# Contacts between a helical minibinder and a bacterial PDZ domain

## The chemical problem of the site

The target was a PDZ domain-containing protein from Burkholderiales, and the binder was a minibinder of 89 residues. PDZ domains typically recognize the C-terminal end of a partner protein, which lies as an extra strand in a groove between a strand and a helix. Such a site asks for several kinds of chemistry at once. The exposed strand edge needs backbone hydrogen bonds, the apolar pocket needs greasy side chains, and the charged residues around them need partners of opposite charge or at least neutral neighbours.

Target sequence: MKVRDQIVATGRAQHARLGVGVQDLTQPLAESFGLPRPDGALVSQVDPKSPAAAAGIKSGDVVLQVDGETITQAGALSSRIGLKQPGEKVTLKLWRDQHAHEVTVTLGNASGTGLKADAGSAAEPGEPARLGLALRPLSPAERGQTQIEHGMLVQGVEGAAARAGLAQGDVVLAINGKPVDSVDDLRTVLKTKPKSVALLVWRDGERLFVPVPLNAG

Starting binder sequence: SSRREAINEIDYMLYRLVRREGPSRESMLRFLREARRIARENGLDEEVREFMSRLLDDYRRGRISQEELEIRFNRFFMDYFMRNFLYRV

Computed backbone of the complex, before any changes:
Amino acid sequence: MKVRDQIVATGRAQHARLGVGVQDLTQPLAESFGLPRPDGALVSQVDPKSPAAAAGIKSGDVVLQVDGETITQAGALSSRIGLKQPGEKVTLKLWRDQHAHEVTVTLGNASGTGLKADAGSAAEPGEPARLGLALRPLSPAERGQTQIEHGMLVQGVEGAAARAGLAQGDVVLAINGKPVDSVDDLRTVLKTKPKSVALLVWRDGERLFVPVPLNAG
Amino acid sequence: SSRREAINEIDYMLYRLVRREGPSRESMLRFLREARRIARENGLDEEVREFMSRLLDDYRRGRISQEELEIRFNRFFMDYFMRNFLYRV
Repeated sequence: MKVRDQIVATGRAQHARLGVGVQDLTQPLAESFGLPRPDGALVSQVDPKSPAAAAGIKSGDVVLQVDGETITQAGALSSRIGLKQPGEKVTLKLWRDQHAHEVTVTLGNASGTGLKADAGSAAEPGEPARLGLALRPLSPAERGQTQIEHGMLVQGVEGAAARAGLAQGDVVLAINGKPVDSVDDLRTVLKTKPKSVALLVWRDGERLFVPVPLNAG
Repeated sequence: SSRREAINEIDYMLYRLVRREGPSRESMLRFLREARRIARENGLDEEVREFMSRLLDDYRRGRISQEELEIRFNRFFMDYFMRNFLYRV
């Protein structure tokens, strides 16, 4: 009798799993990702070695459809996947880099399917950004403790970033879906003088895209 | 859910007011009163209702500026969204 042990151990053994954390796409975030409507499920986290990771899904993707049916909010993705069985295939329409893409994902069970995926890039030291952020790279110890391999630690916050709710101790992981490994990655986006940016922020083990309005562009 | 939709509406109301419309003391007070009403009528939890009431009171009495209101609002809701509205799929 194994079903109870799986349920107790994971809490999701009877449900199909994609392996992402998702949030609603708000109007400010839609603008930062180049979408005309705030519809879809914004991927804020991709679990390593998950079905989503194996299919090449990345943080910053917006899920627009499941099996050809439009979804308008993150809860709809959760509901649609929750109705599936482990081992089922699902076709997702994703928005990435201003283009729609389709991927097919073989779903796992809630306890994990043993999929392996490694991806990474080297992190580089950087300097404070114009967002009102004072940033530094994470130390090797901090990377070990947080399991964050890339991104910039917030040492100080003022101005636009403070108004958006960022705080010291946060880690900036991405801007508009583009990974942040140095202050220069932020500067590249900011030089286009956008009215707003979307920052992927890690705080206390969770990842959330937050809109950061930039006054006067 | 209607609870999630209500919170997203409150969040967008402030964003639109500050970024698109140009806030005034009068429009900020209207926003805060309307946000409190939405929180009550949609059964948002005590944490949100109490926060919105305190924010309205502090702003109305001149204890905080518009900028401090934005900071407190966005910090509260960023923490709240991280605890309550991230979905694991």

Every structure and every binding outcome discussed here was computed from modelled complexes of the two proteins; none was measured.

The starting binder met the target through three elements. Its C-terminal strand, residues 87 to 89, paired with the target's strand around G19 to V22, and binder V89 reached target L18, L77, S78 and I81. Binder helix 1 ran past target D24, Q27 and P28 towards P213. Binder helix 4 covered a second surface, formed by target A162 to L166 together with V201, R203, L208 and V210. Each candidate below changed one or more binder residues and was compared with the baseline, the best design up to that point.

## Helix 1, from D24 to the proline surface

The first candidate carried three edits: R to K at position 4 and Y to L at position 12, both in helix 1, and F to E at position 85, in the loop before the terminal strand. Its predicted affinity was much lower, so the starting design remained the baseline. Binder R4 had formed a salt bridge with target D24 and a hydrogen bond to target Q73; K4 kept only the salt bridge. L12 lost the contact that Y12 had made with target Q27. E85 placed a negative charge near target D24, and repulsion between these like charges probably contributed, although the three effects cannot be separated.

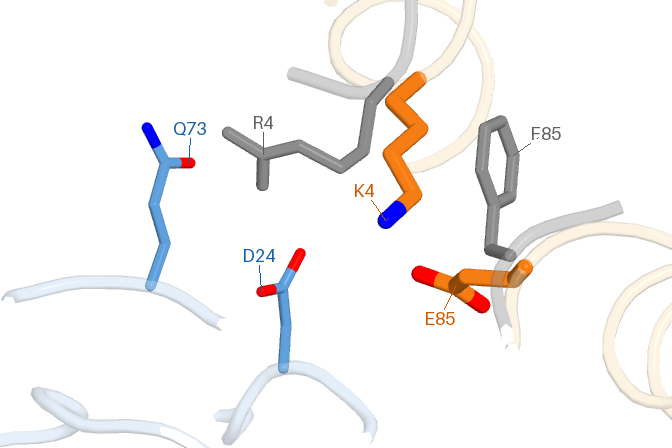
R to K at position 4 and F to E at position 85, near target residues D24 and Q73, with the old side chains in gray, the new ones in orange and the target's residues in blue. Dashes in these pictures mark polar contacts in a single prediction; the text follows the consensus of the predictions, so the two can differ.

The next candidate made a single edit, R to M at position 19 in helix 1. The predicted effect was positive, and M19 was carried into the baseline. R19 had lain against target P213 and hydrogen-bonded to the backbone of target L214. M19 gave up that hydrogen bond but kept P213 and added contact with target K195. Binder R4 also lost its contacts with target Q73. A plausible reason for the gain is that an uncharged, apolar side chain suits a proline surface better than a charged one.

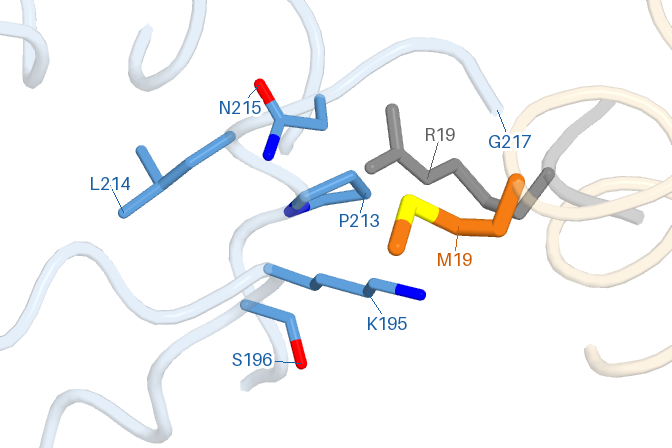
R to M at position 19, with target residues K195, S196, P213, L214, N215 and G217.

Two edits followed together: Y to F at position 15 in helix 1, and L to I at position 86 in the loop leading to the terminal strand. This candidate was more likely to bind, by the model, and both edits joined the baseline. Y15 had touched target P28 and P213 and hydrogen-bonded to target S196. F15 lost the hydrogen bond but touched P211 as well as the other two prolines. At position 86, leucine's contacts with target Q23, E206 and L208 gave way to lighter ones spread over more residues. The purely apolar ring of phenylalanine may have suited the prolines, but the pair of edits does not show which one mattered.

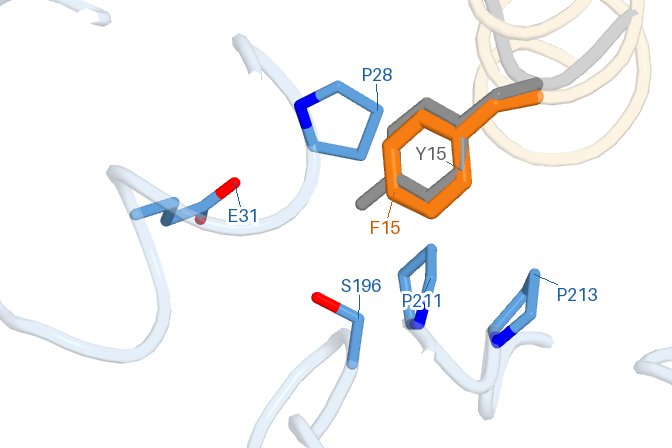
Y to F at position 15, with target residues P28, E31, S196, P211 and P213.

## Helix 4 and the terminal strand

Another candidate combined I to E at position 71 in helix 4 with Y to L at position 87 in the terminal strand. It was predicted to diminish binding strongly, and the baseline did not change. I71 had touched target A162 and R163, whereas E71 touched only A162. The backbone hydrogen bond between residue 87 and target V22 survived, as a side-chain edit would allow. Y87 had also covered target A74, G75 and S78, and L87 kept only A74. The smaller, non-aromatic side chain probably left part of this surface uncovered, though E71 may have done equal harm.

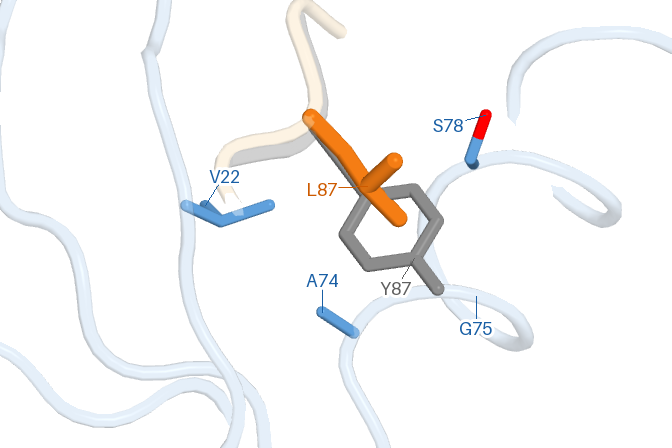
Y to L at position 87, with target residues V22, A74, G75 and S78.

Three edits then enlarged or reshaped apolar side chains: M to Y at position 78 and M to W at position 82, both in helix 4, and F to I at position 85 in the loop. The complex was predicted to be strongly destabilized, and the candidate was set aside. In the baseline, M78 lay against target V201, R203 and V210, and M82 against target R203, E206 and L208, while F85 made only light contact with V22 and Q23. The model did not place any of the three new side chains reliably. Their contacts therefore cannot explain the result or divide the blame.

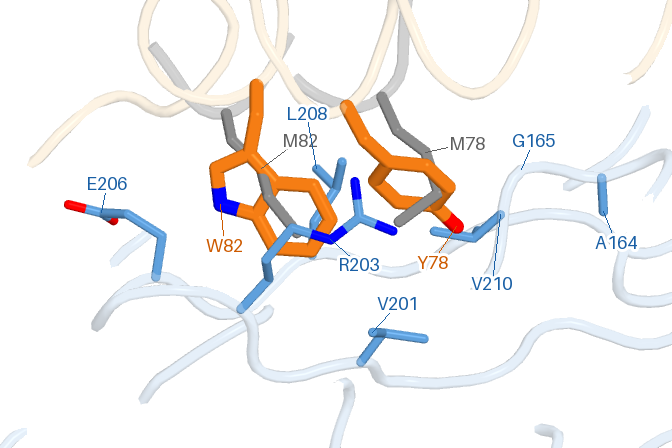
M to Y at position 78 and M to W at position 82, with target residues A164, G165, V201, R203, E206, L208 and V210.

The following candidate brought together F to Y at position 15 in helix 1, N to R at position 74 in helix 4 and F to A at position 85 in the loop. Predicted affinity was much lower, and F15, N74 and F85 stayed in the baseline. Y15 lost target P211 and hydrogen-bonded to target E31. N74 had hydrogen-bonded to the backbone of target R163; R74 still touched R163 and A164 but lost that bond. A85 kept the light contacts with target V22 and Q23. A second positive charge beside R163 was probably unfavourable, but the other two edits may also have contributed.

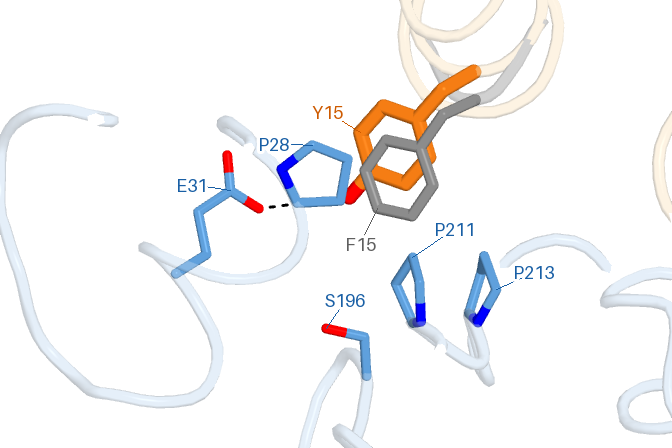
F to Y at position 15, with target residues P28, E31, S196, P211 and P213.

## The ridge of helix 4 and the chain end

Positions 70 and 71 in helix 4 were next edited from E to Y and from I to T, along with Y to W at position 87 in the terminal strand. The predicted effect was strongly negative, and the baseline stood. Y70 still touched target R163, as E70 had. T71 lost target A162, which I71 had covered. W87 kept every contact of Y87 and added target V22, so lost contact at that position does not account for the result. The smaller, more polar side chain at 71 is one possible cause, but the candidate does not isolate it.

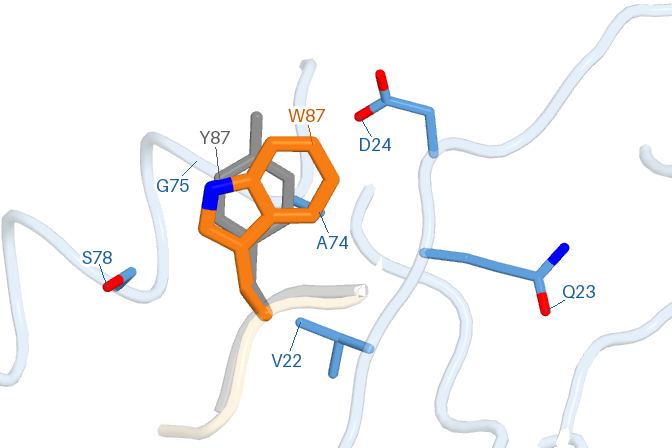
Y to W at position 87, with target residues V22, Q23, D24, A74, G75 and S78.

A further candidate changed V to N at position 18 in helix 1, I to W at position 86 in the loop and R to L at position 88 in the terminal strand. Its predicted affinity was lower, and none of the three was kept. N18 still lay against target P213. W86 made fuller contact than I86, touching target G21, V22, Q23 and Q45 and hydrogen-bonding to S44 and to the backbone of R207. R88 had paired with target E206 and hydrogen-bonded to target Q45, and L88 could do neither. That lost charge pairing may have outweighed the gains of W86, though N18 cannot be excluded as a cause.

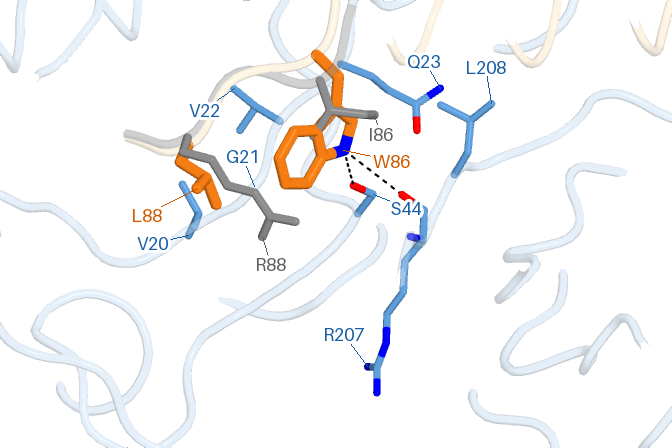
I to W at position 86 and R to L at position 88, with target residues V20, G21, V22, Q23, S44, R207 and L208.

V to L at position 18 in helix 1 was then tried with two aromatic edits in helix 4, I to W at position 71 and M to Y at position 82. By the model, this candidate was far less likely to bind, and the baseline was retained. L18 lost the contact of V18 with target P213. W71 kept target A162, with a hydrogen bond to its backbone, but lost R163. Y82 held all the contacts of M82, added target R207 and hydrogen-bonded to the backbone of V201. With contacts both gained and lost, the size of the drop remains unexplained.

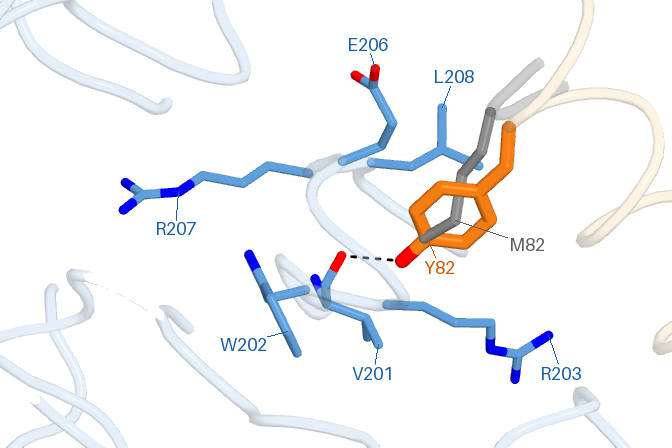
M to Y at position 82, with target residues V201, W202, R203, E206, R207 and L208.

## The centre of helix 4 and the flank of helix 1

The next set comprised D to P at position 45 in a loop, E to Q at position 70 and M to I at position 78, the latter two in helix 4. This candidate was predicted to boost binding, and all three edits entered the baseline. Position 45 had no lasting contact with the target before or after. Q70 touched target R163, just as E70 had. I78 exchanged target V201 and R203 for G165 and L208 while keeping V210, and the neighbouring M82 took up V201. An apolar side chain among these largely apolar residues is a reasonable source of the gain, but the three edits were not tested apart.

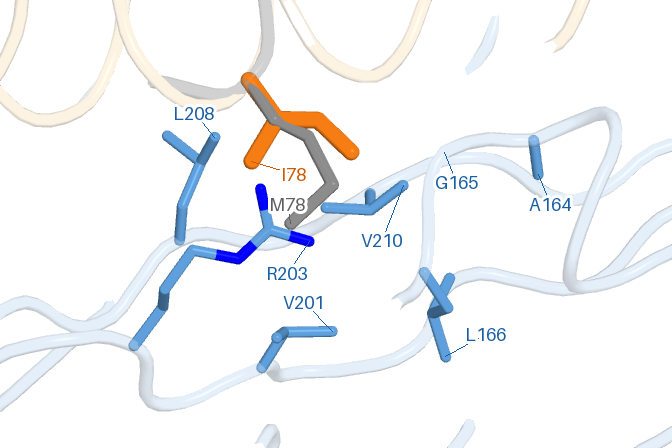
M to I at position 78, with target residues A164, G165, L166, V201, R203, L208 and V210.

One edit was made to helix 1 alone: R to G at position 20. Predicted affinity was essentially unchanged, and R20 stayed in the baseline. R20 had formed a salt bridge with target E31, and G20 touched nothing on the target. The ion pair therefore appeared to contribute little to the predicted binding.

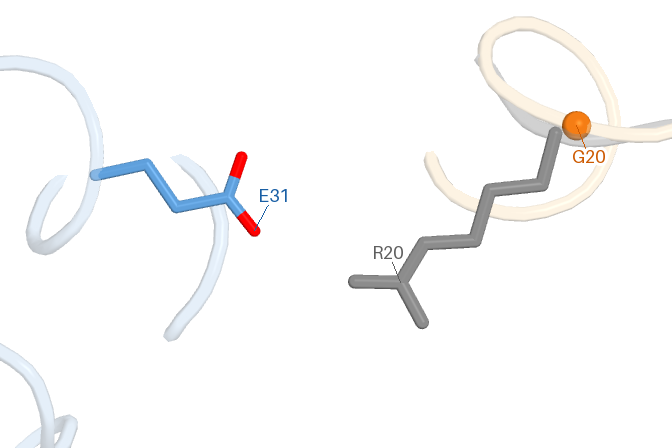
R to G at position 20, with target residue E31.

Helix 4 was edited again, from E to G at position 67 and from Q back to E at position 70, together with F to Y at position 85 in the loop. The complex was predicted to be less stable, and the baseline held. E67 had both covered target R163 and formed a salt bridge with it; G67 made only slight contact. E70 formed a salt bridge of its own with R163, yet the result was still poorer. Y85 lost F85's light contact with target D24. Glycine has no side chain with which to cover R163, which may explain part of the loss.

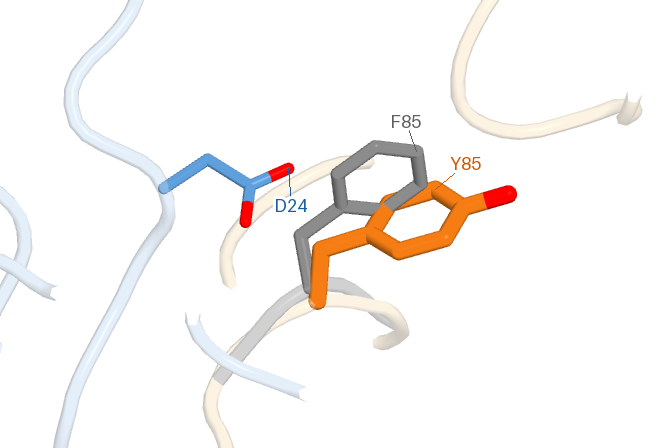
F to Y at position 85, with target residue D24.

## The terminal strand in the groove

Two edits, E to I at position 67 in helix 4 and V to I at position 89 at the end of the terminal strand, were tested together. The model predicted no real change in affinity, and neither was adopted. I67 lost the salt bridge with target R163 but still lay against it. I89 kept the backbone hydrogen bonds to target G19 and V20, gained one to L18, and exchanged side-chain contact with L18 for contact with V22. Apolar contact with R163 seemed an adequate substitute for the ion pair.

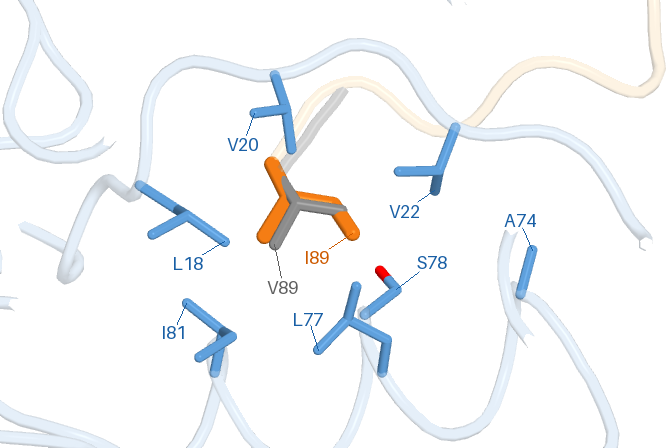
V to I at position 89, with target residues L18, V20, V22, A74, L77, S78 and I81.

V to I at position 89 was also tried alone. Predicted affinity was again about level with the baseline, which kept V89. I89 stayed against target L77, S78 and I81, lost L18 and gained V22, with the backbone bonds to G19 and V20 intact. Both side chains are branched and apolar, which probably explains why the pocket accepted either.

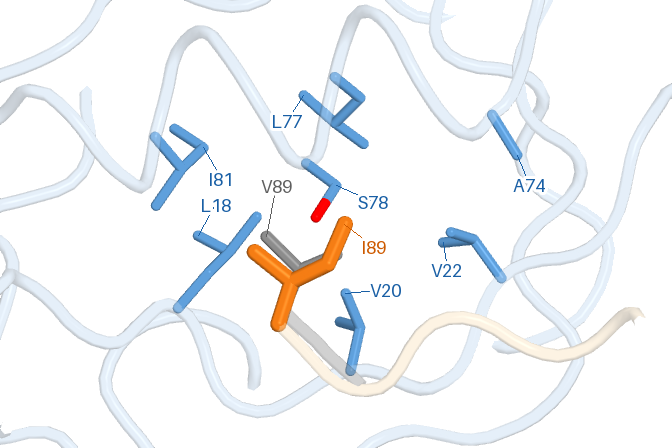
V to I at position 89, with target residues L18, V20, V22, A74, L77, S78 and I81.

At position 87 in the same strand, Y was changed to F. The predicted effect was neutral, and Y87 remained. F87 kept the backbone hydrogen bond to target V22 and all the contacts with A74, G75 and S78. The two residues differ only by a hydroxyl group, which evidently added little in the model.

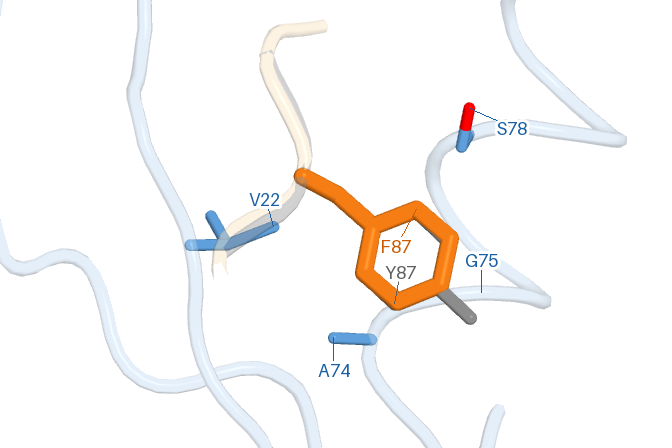
Y to F at position 87, with target residues V22, A74, G75 and S78.

## Helix 1 again, and the cover over R163

A single edit replaced R with F at position 4 in helix 1. It was predicted to diminish binding strongly, and R4 was kept. R4 had formed a salt bridge with target D24; F4 merely lay against that residue, and binder N8 lost its hydrogen bond to D24. Phenylalanine carries no charge to balance the aspartate, the likeliest reason for the drop.

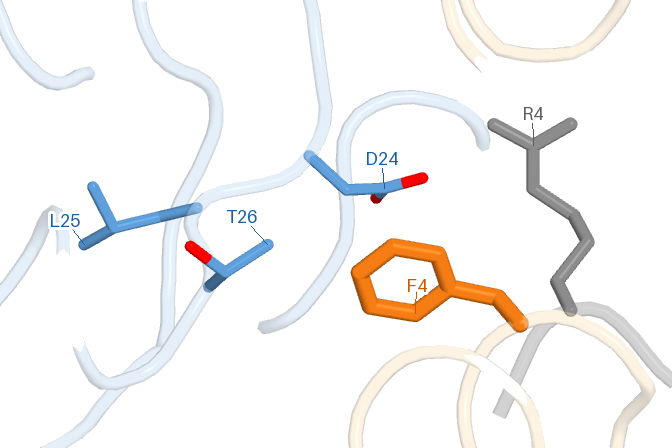
R to F at position 4, with target residues D24, L25 and T26.

F to M at position 15, also in helix 1, was tested alone. Predicted affinity was lower, and F15 was retained. M15 still touched target P28, P211 and P213 but lost S196, while the neighbouring M19 lost K195 and S196. An aromatic ring probably covers this surface better than a flexible thioether chain.

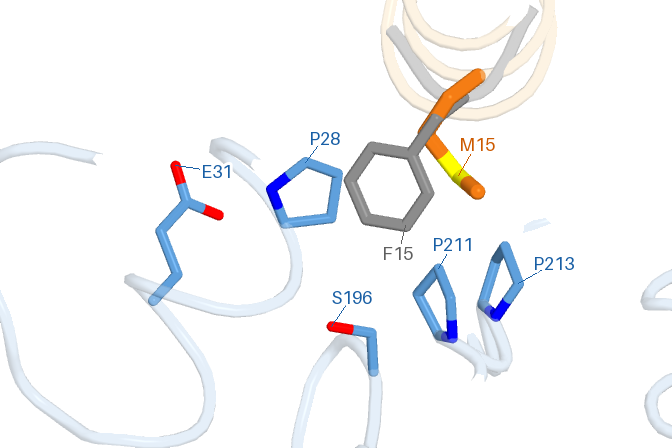
F to M at position 15, with target residues P28, E31, S196, P211 and P213.

Another candidate joined S to T at position 1, in the loop before helix 1, with E to V at position 67 in helix 4. The model placed it level with the baseline, which therefore stood. T1 lost only a slight contact with target Q73. V67 gave up the salt bridge with target R163 but still covered that residue, as I67 had done.

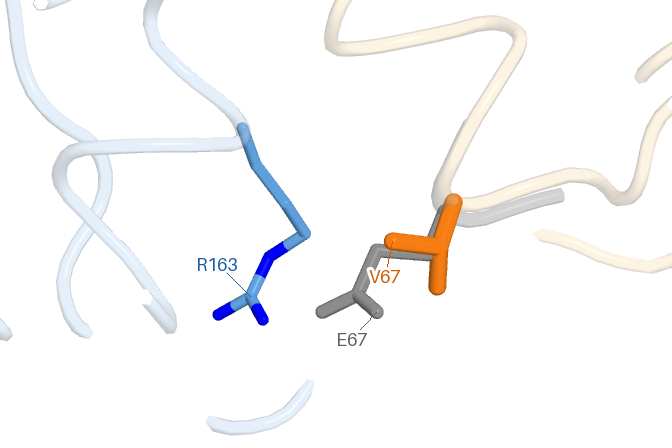
E to V at position 67, with target residue R163.

## The resulting design and what the site favours

The best design was the baseline carrying F15, M19, P45, Q70, I78 and I86. Its predicted affinity was far higher than that of the starting binder.

Final binder sequence: SSRREAINEIDYMLFRLVMREGPSRESMLRFLREARRIARENGLPEEVREFMSRLLDDYRRGRISQEELQIRFNRFFIDYFMRNFIYRV

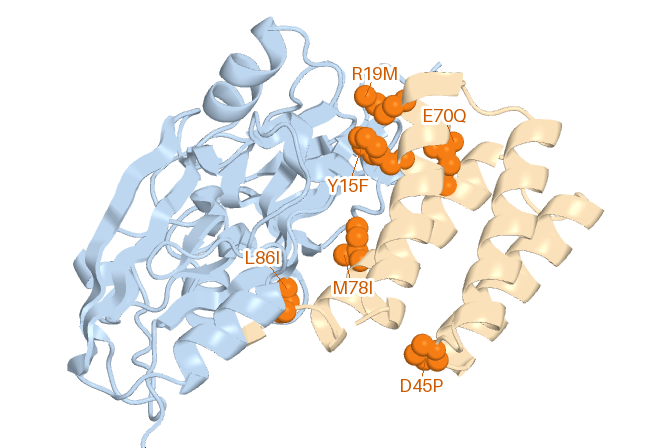
The whole final complex, with the target in pale blue, the binder in pale orange and the side chains that differ from the start as orange spheres.

The predictions favoured a binder that matched each part of the site with its own chemistry. In helix 1, position 4 called for a positive charge facing target D24: phenylalanine alone was strongly unfavourable, and lysine appeared only in a losing combination. Position 15 favoured phenylalanine over methionine against the target's prolines, while the comparison with tyrosine was always clouded by other edits. Position 19 favoured methionine over arginine. The salt bridge from position 20 to target E31 looked dispensable.

In the terminal strand, the backbone pairing with target G19, V20 and V22 ran through every strand variant whose contacts were reported. Position 89 accepted valine or isoleucine in the pocket, and position 87 accepted tyrosine or phenylalanine. Leucine and tryptophan at 87 appeared only in losing combinations, so their own effects are uncertain.

In helix 4, position 67 needed a side chain that covered target R163, but not necessarily a charged one. Isoleucine at 78 belonged to a favourable set, and replacements of I71 and M82 occurred only in unfavourable ones; these are reasons for caution, not proof. The predictions advised against removing the charge at position 4. More tentatively, they advised against an acid near target D24, extra positive charge beside target R163, and bulky aromatic replacements in helix 4. New contacts alone were a poor guide, since several losing candidates gained them.